A nanobody interface with a Sphingomonas DUF192 protein

A loop tryptophan marks the binding site on the target, a DUF192 domain-containing protein from an unclassified Sphingomonas. The binder is a 120-residue nanobody (VHH). All structures and binding effects described here are inferred by computation, not observed in experiments.

Target sequence, possibly one domain of the protein: MRNVVTSFTSDSAEKVAGSSRIVSVRITGAGGDHVFQAELACTEAEQLRGLMFRTDLVPESAMLFAPYPPDGSEPRETSFWMKDTPSSLDILFVRADGTIAQIAENTVPFSKASIPSGEPVSAVLELCAGRVSELGISETDLVSWSAIGEYNRHA

Starting nanobody: QVQLQESGGGLVQAGGSLRLSCAASGSISSDNIRGWYRQAPGKQRELLASIDDDGDTEYADSVKDRFTISRDNAKNTVYLQINSLKPEDTAVYYCNSADFGDGRSGDIYWGQGTQVTVSS

Predicted structure:
Amino acid sequence: MRNVVTSFTSDSAEKVAGSSRIVSVRITGAGGDHVFQAELACTEAEQLRGLMFRTDLVPESAMLFAPYPPDGSEPRETSFWMKDTPSSLDILFVRADGTIAQIAENTVPFSKASIPSGEPVSAVLELCAGRVSELGISETDLVSWSAIGEYNRHA
Amino acid sequence: QVQLQESGGGLVQAGGSLRLSCAASGSISSDNIRGWYRQAPGKQRELLASIDDDGDTEYADSVKDRFTISRDNAKNTVYLQINSLKPEDTAVYYCNSADFGDGRSGDIYWGQGTQVTVSS
Repeated sequence: MRNVVTSFTSDSAEKVAGSSRIVSVRITGAGGDHVFQAELACTEAEQLRGLMFRTDLVPESAMLFAPYPPDGSEPRETSFWMKDTPSSLDILFVRADGTIAQIAENTVPFSKASIPSGEPVSAVLELCAGRVSELGISETDLVSWSAIGEYNRHA
Repeated sequence: QVQLQESGGGLVQAGGSLRLSCAASGSISSDNIRGWYRQAPGKQRELLASIDDDGDTEYADSVKDRFTISRDNAKNTVYLQINSLKPEDTAVYYCNSADFGDGRSGDIYWGQGTQVTVSS
């Protein structure tokens, strides 16, 4: 029967091995609504890897690092870098309430320079470089996505 | 656990120079990445220079011909030599340390900042 709020041991339709899970990420603001089909990096291993070594990105590519930190602990300030990352990116650091703490645009491929979030964050969204400017995305915009597991239910 | 202390700021005339220092204490990894940033009132914090554990450096285009980052690993200290100072270089200067390991993200530690004021 059903019912009920289910056990988390039952799988939603999981993608086959070897492919990333895709989630819809929405950015809403004065510039309008923008939706990205983002690869999800939710485990520690996935988040450590991120977009390293990727040479197959297209302009619509995105990756969502959520939850951050991946072990479920309280949000904390983090830093990212572009080591081993061949594609220039726009990096959005997202607070627990979905607002944007900081945007680092046009990051330098392969750079070992530290890119700090500036404050505690609970997710990170990476887009191809130039997408933030092209779409008029700013730090006043709100980021949301489909709930994955937890109580992050949405209509 | 890791503490960073900047020093060497102050008031200087345009065209002058300062040497900023950032001493680290606590358990800091020898393979950390060190950086210098600045923040003027009402502006975002801006990366100026970084130096990795191998001594490789990166600079913002706006300062690459006037600023030099260096490190002394025996003293756990990084320096920023800032030359040919202009009034627009007036800001609080911060150092940081980050340890990424082999991943895309890492812990970051900040100093409290040191004020640099350039009079015209």

Residues are numbered sequentially along each chain, not by an antibody scheme. The tryptophan is target W81. In the starting model, the binder's CDR3 runs along it and the preceding loop residues, with binder R104 forming a salt bridge to target E126. In CDR2, binder D52 pairs with target K112. Each variant carries substitutions in the binder and is compared with the current lead, initially the starting design.

1. F100W+S105A+D107G is predicted to destabilize the complex severely. The variant cannot be placed reliably on the target, so its contacts are unknown. In the starting design, binder F100 rests against target S79, F80, W81 and S114, while binder S105 touches target F80 and binder D107 pairs with target R76. Glycine cannot keep that salt bridge, and tryptophan may crowd its neighbours, but the effects cannot be separated.

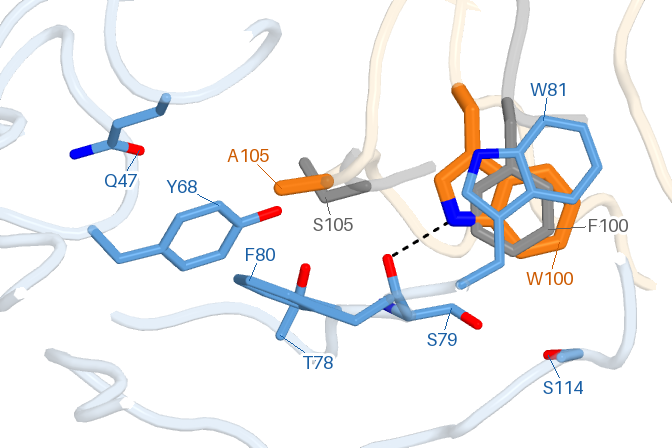
F100W and S105A near target S79, F80, W81 and S114, with old side chains in gray, new ones in orange and target residues in blue. Dashes in these pictures mark polar contacts in a single prediction; only those that persist from model to model count as bonds in the text.

2. With I33N+S105L+I108V, the modelled interface improves, and this variant becomes the current lead. Where serine reached only target F80, binder L105 also contacts target Q47, L48 and F65, plausibly covering a largely nonpolar patch better. In CDR1, binder N33 trades packing on target W81 for a hydrogen bond to the target K112 backbone. The smaller binder V108 keeps target E77 and T78 but loses S79 and P116.

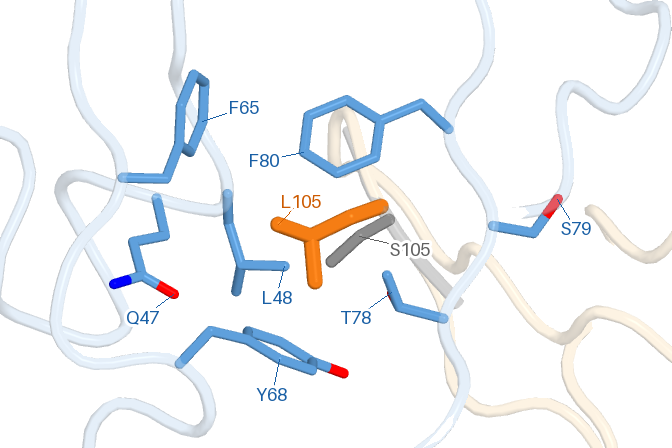
S105L beside target Q47, L48, F65 and F80.

3. Predicted binding is reduced by D31Q+G103M+R104H. Binder H104 retains its hydrogen bonds to target W81 but loses those to L48 and T85, along with the E126 salt bridge. Histidine is shorter than arginine and mostly uncharged, which may account for the decline. A new hydrogen bond from binder Q31 to target K83 and packing of binder M103 on target L48 apparently do not compensate.

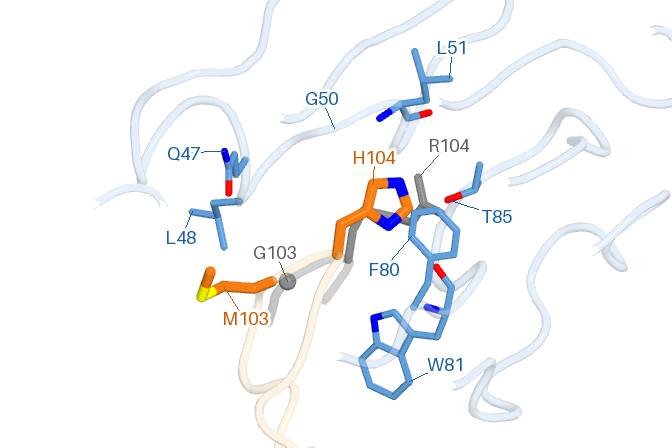
R104H and G103M among target L48, G50, W81 and T85.

4. For F100I+R104Y+V108L, predicted affinity is much lower. No trustworthy binding geometry emerges. The variant removes both the aromatic ring at binder position 100 and the positive charge facing target E126, while enlarging the side chain next to target E77 and T78. Any of these changes could contribute.

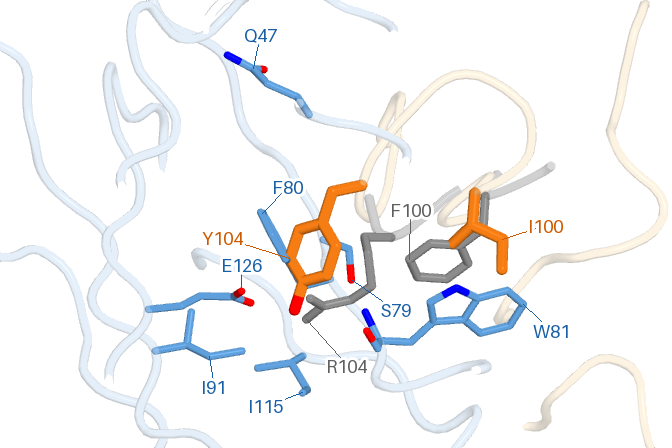
R104Y and F100I, with the variant laid onto the earlier design's pose, near target F80, W81 and E126.

5. The modelled interface deteriorates with F100G+R104N+L105I. Binder G100 gains a backbone hydrogen bond to target W81 but has no side chain to replace the phenylalanine's packing. Binder N104 preserves backbone pairing with target L48 and W81 and the bond to T85, but not the E126 salt bridge. Binder I105 exchanges target L48 and F65 for Y68. Lost packing and lost charge are both plausible causes.

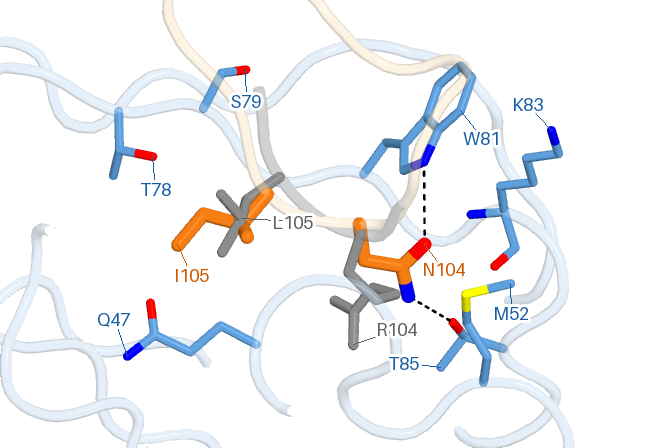
R104N and L105I near target Q47, M52, W81 and T85.

6. D31Y+D53L+F100R gives lower predicted affinity. Binder Y31 reaches target W81 and K83, where the aspartate had no stable contact. However, binder L53 gives up a salt bridge to target K112. Binder R100 hydrogen-bonds to target S79 and still lies against W81 and S114, but no longer meets F80. The losses of a charge pair and an aromatic contact may outweigh the gains.

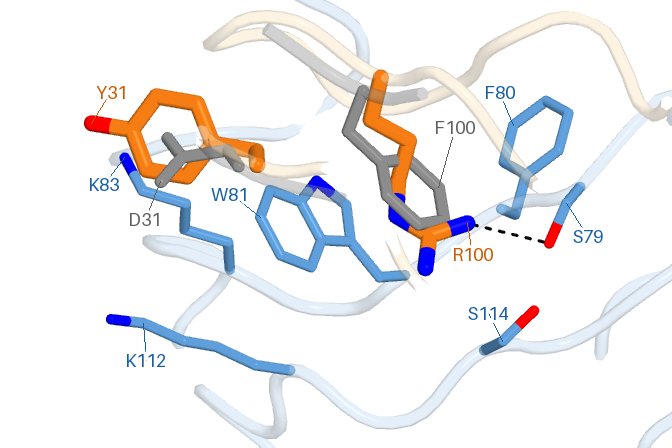
F100R and D31Y beside target S79, F80, W81 and K83.

7. Predicted binding is sharply reduced by G103L+L105F+G106T. Binder L103 adds packing on target L48, binder F105 trades target F65 for Y68 and P70, and binder T106 retains the backbone hydrogen bonds to target T78 and S79. Binder R104 loses its bond to target T85, while binder Y37 and E58 each gain one to the target backbone. These modest shifts do not explain so large a decline.

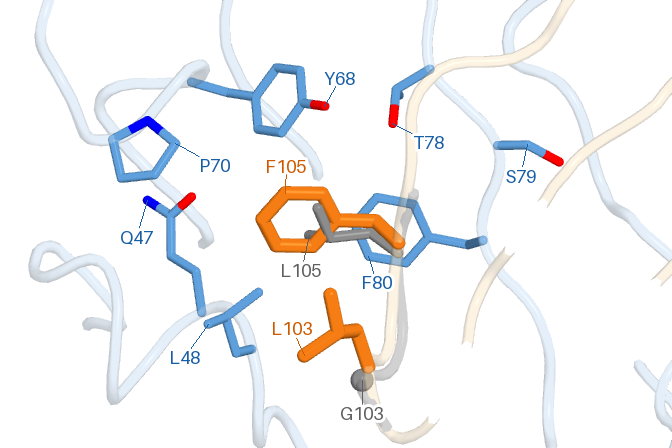
L105F and G103L near target L48, Y68, P70 and F80.

8. N33H+D54L+E58S is predicted to destabilize the complex. Binder H33 keeps the hydrogen bond to the target K112 backbone, and binder S58 gives up only a glancing contact with target A113. The clearest loss is the salt bridge between binder D54 and target K112. With variant 6, this suggests that the lysine favors acidic CDR2 neighbours over leucines.

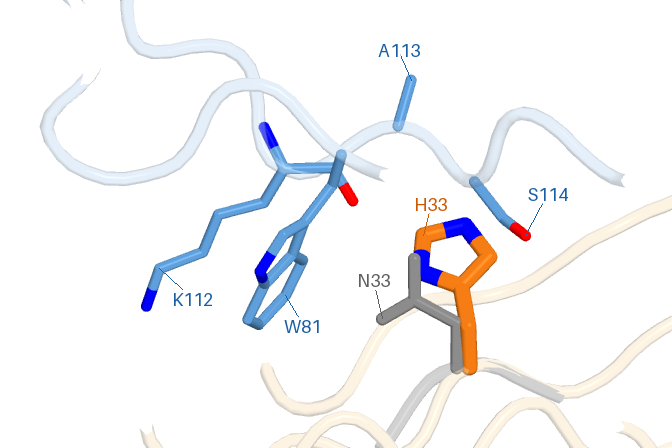
N33H beside target W81, K112, A113 and S114.

9. With N33I+A98H+R104G, the modelled interface deteriorates markedly. Binder I33 replaces its bond to target K112 with packing on W81, A113 and S114, and binder H98 adds hydrogen bonds to target S79 and S114. Binder G104, however, keeps only backbone pairing with target W81, and binder L105 slips off target L48 and F65. Removing the arginine's many interactions is a likely contributor.

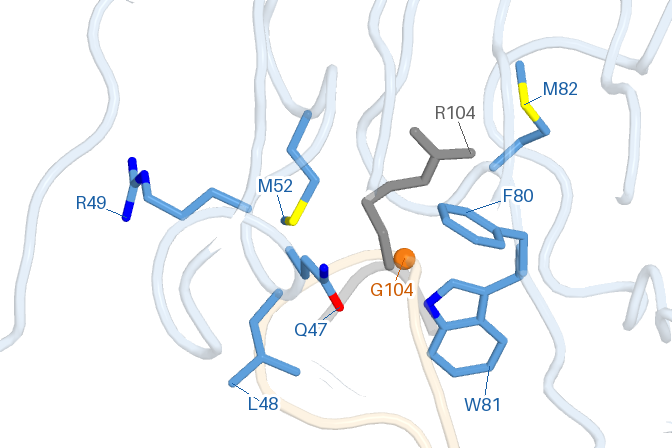
R104G among target L48, M52, F80 and W81.

10. Predicted binding is essentially unchanged by F100I+G106Y+V108E, and the current lead is retained. The binder shifts on the target. Binder I100 now meets target W81, K83 and K112, binder Y106 loses the backbone bonds to target T78 and S79, and binder E108 hydrogen-bonds to target S79 and S114. New contacts, including binder Y37 with the target S114 backbone, appear to offset losses at binder D54 and R104. F100I, also present in variant 4, is therefore tolerated in at least one setting.

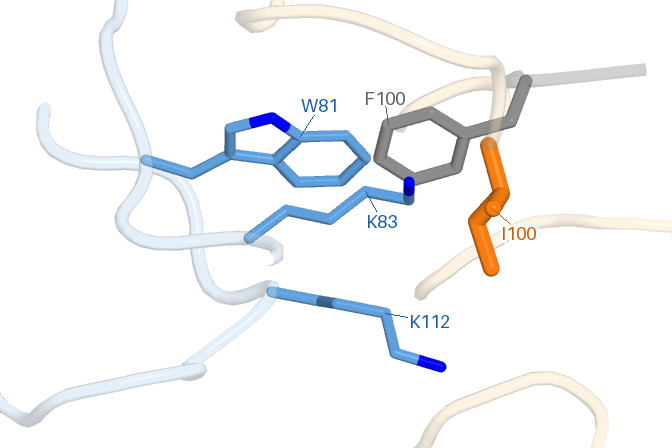
F100I near target W81, K83 and K112, with the old binder laid onto the new pose.

11. D31E+G101Q+G103R is predicted to stabilize the complex and becomes the current lead. Binder R103 adds packing on target L48 while keeping its backbone bond to W81. Neither binder E31 nor Q101 holds a lasting contact. Binder R104 moves from target L48 toward F65, and binder L105 exchanges target Q47 and L48 for Y68 and V124. The L48 contact alone is an unconvincing explanation, since methionine and leucine also make it in variants 3 and 7.

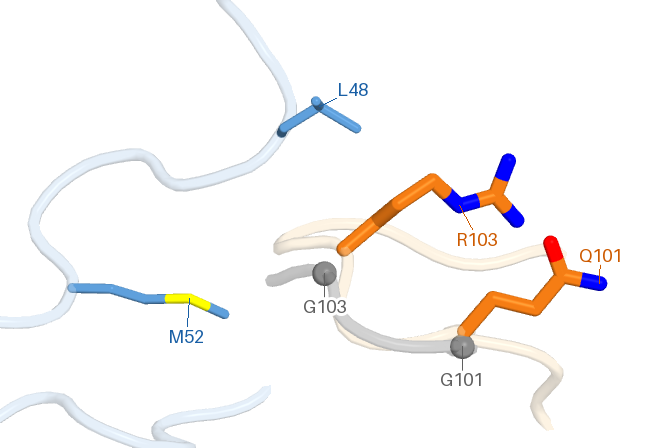
G103R and G101Q near target L48 and M52.

12. Predicted affinity is lower for S50R+R104K+V108T. Binder K104 reproduces the arginine's hydrogen bonds and most of its packing but not the salt bridge to target E126. Binder R50 swaps packing on target A113 for a bond to the S114 backbone, and binder T108 adds bonds to target S79. The result suggests that position 104 needs arginine's reach and shape as well as its charge, although the other substitutions may contribute.

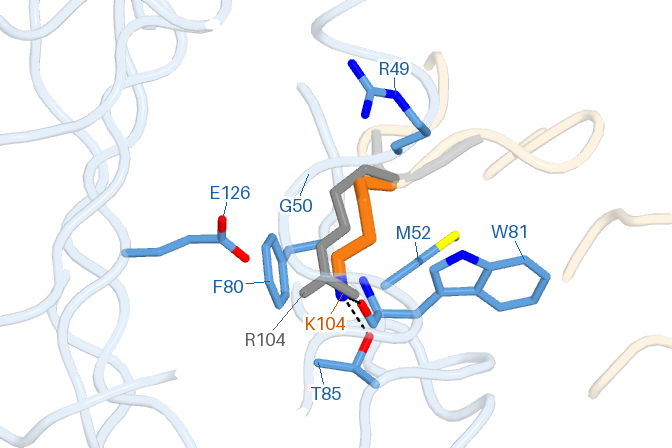
R104K among target M52, F80, W81, T85 and E126.

13. D56N+D102S+V108F greatly reduces predicted binding. The model finds no dependable placement for this variant. In the current lead, binder D56 and D102 form salt bridges to target K112 and K83, respectively, and neither neutral replacement can do so. Phenylalanine may also be too bulky for the position that valine occupies against target E77, T78 and S79.

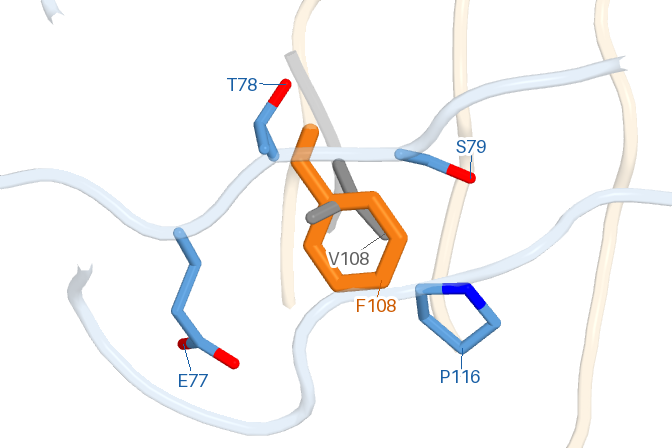
V108F beside target E77, T78, S79 and P116.

14. S50G+A98R+R104Y is predicted to destabilize the complex strongly. As in variant 4, which shares R104Y, the binding geometry is unresolved. Tyrosine cannot supply the charge that pairs with target E126. The variant also removes the binder side chain touching target A113 and places a long arginine where alanine only grazed target S79 and S114.

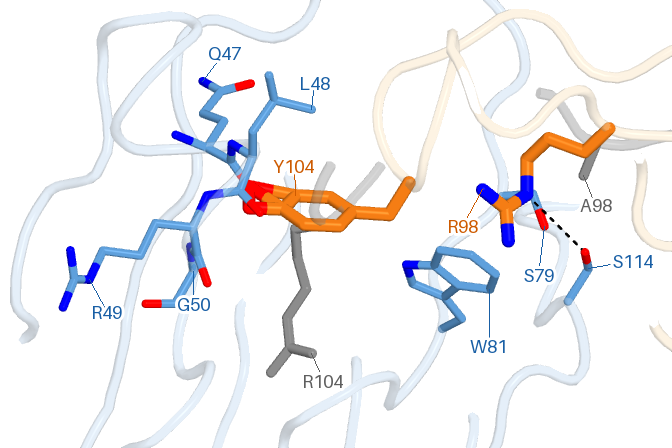
R104Y and A98R near target L48, S79, W81 and S114.

15. The modelled interface deteriorates substantially with S50G+F100E+R103K. Binder E100 touches the same target residues as phenylalanine and adds hydrogen bonds, while binder K103 keeps the arginine's contacts. Binder G50 loses target A113, and binder N33 loses its bond to target K112. One possible explanation is the cost of shielding a carboxylate from water beside target F80 and W81, which extra hydrogen bonds may not repay.

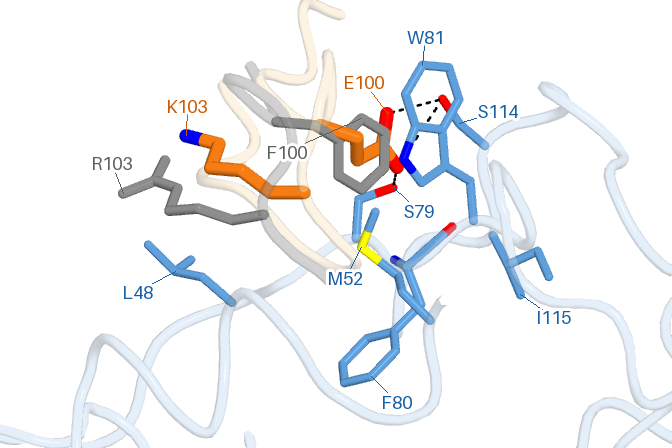
F100E and R103K near target L48, S79, F80, W81 and S114.

16. Predicted binding is improved by E31I+D56E+R103G, which becomes the current lead. Binder E56 preserves the salt bridge to target K112, and binder I31 has no persistent contact. Restoring glycine at binder position 103 keeps the backbone bond to target W81 but removes packing on L48, which binder Q101 and R104 now supply. Binder L105 regains target Q47 and loses F65 and V124. The loop may settle more favorably, but the contacts identify no single cause.

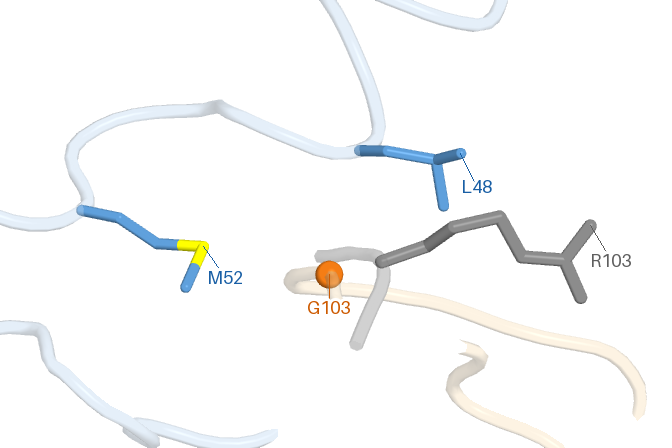
R103G near target L48 and M52.

Variant 16 is the best design overall, with a confidently modelled interface and much higher predicted affinity than the start. It combines the changes from variants 2, 11 and 16, which amount to D31I+I33N+D56E+G101Q+S105L+I108V.

Final nanobody: QVQLQESGGGLVQAGGSLRLSCAASGSISSINNRGWYRQAPGKQRELLASIDDDGETEYADSVKDRFTISRDNAKNTVYLQINSLKPEDTAVYYCNSADFQDGRLGDVYWGQGTQVTVSS

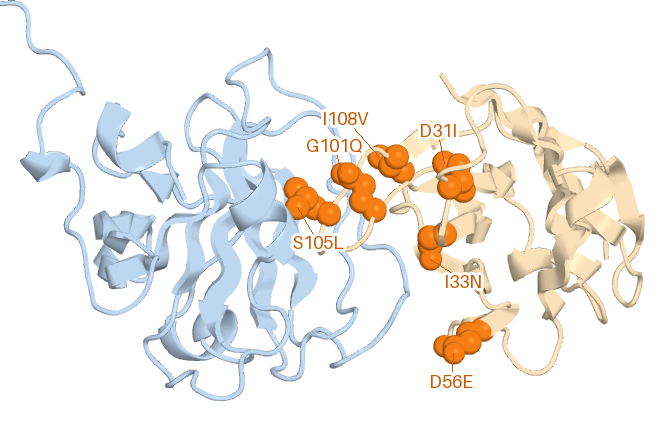
The whole final complex, with the target in pale blue, the binder in pale orange and side chains that differ from the start as orange spheres.

Because every variant changes three residues, preferences at individual positions remain inferences. The predictions favor a CDR3 that pairs its backbone with target S79 and W81 and presents arginine at position 104, where it reaches target T85 and E126. Every variant replacing this arginine has lower predicted affinity, even with lysine. Around it, the best design uses binder F100 and L105 to cover the largely nonpolar surface of target L48, Y68, F80 and W81. Glycines at binder positions 103 and 106 suffice for the backbone bonds, and a compact valine at 108 fits against target E77 to S79. In the framework, binder Y37 and W110 rest on target P116.

The predictions also favor acidic side chains opposite the target's basic ones: binder D52, D54 and E56 around target K112, binder D102 at target K83, and binder D107 at target R76. An asparagine at binder position 33 can bond to the target K112 backbone. The changes to avoid, according to these models, are replacing binder R104, neutralizing the acidic partners of these basic residues, and putting a charge at binder position 100.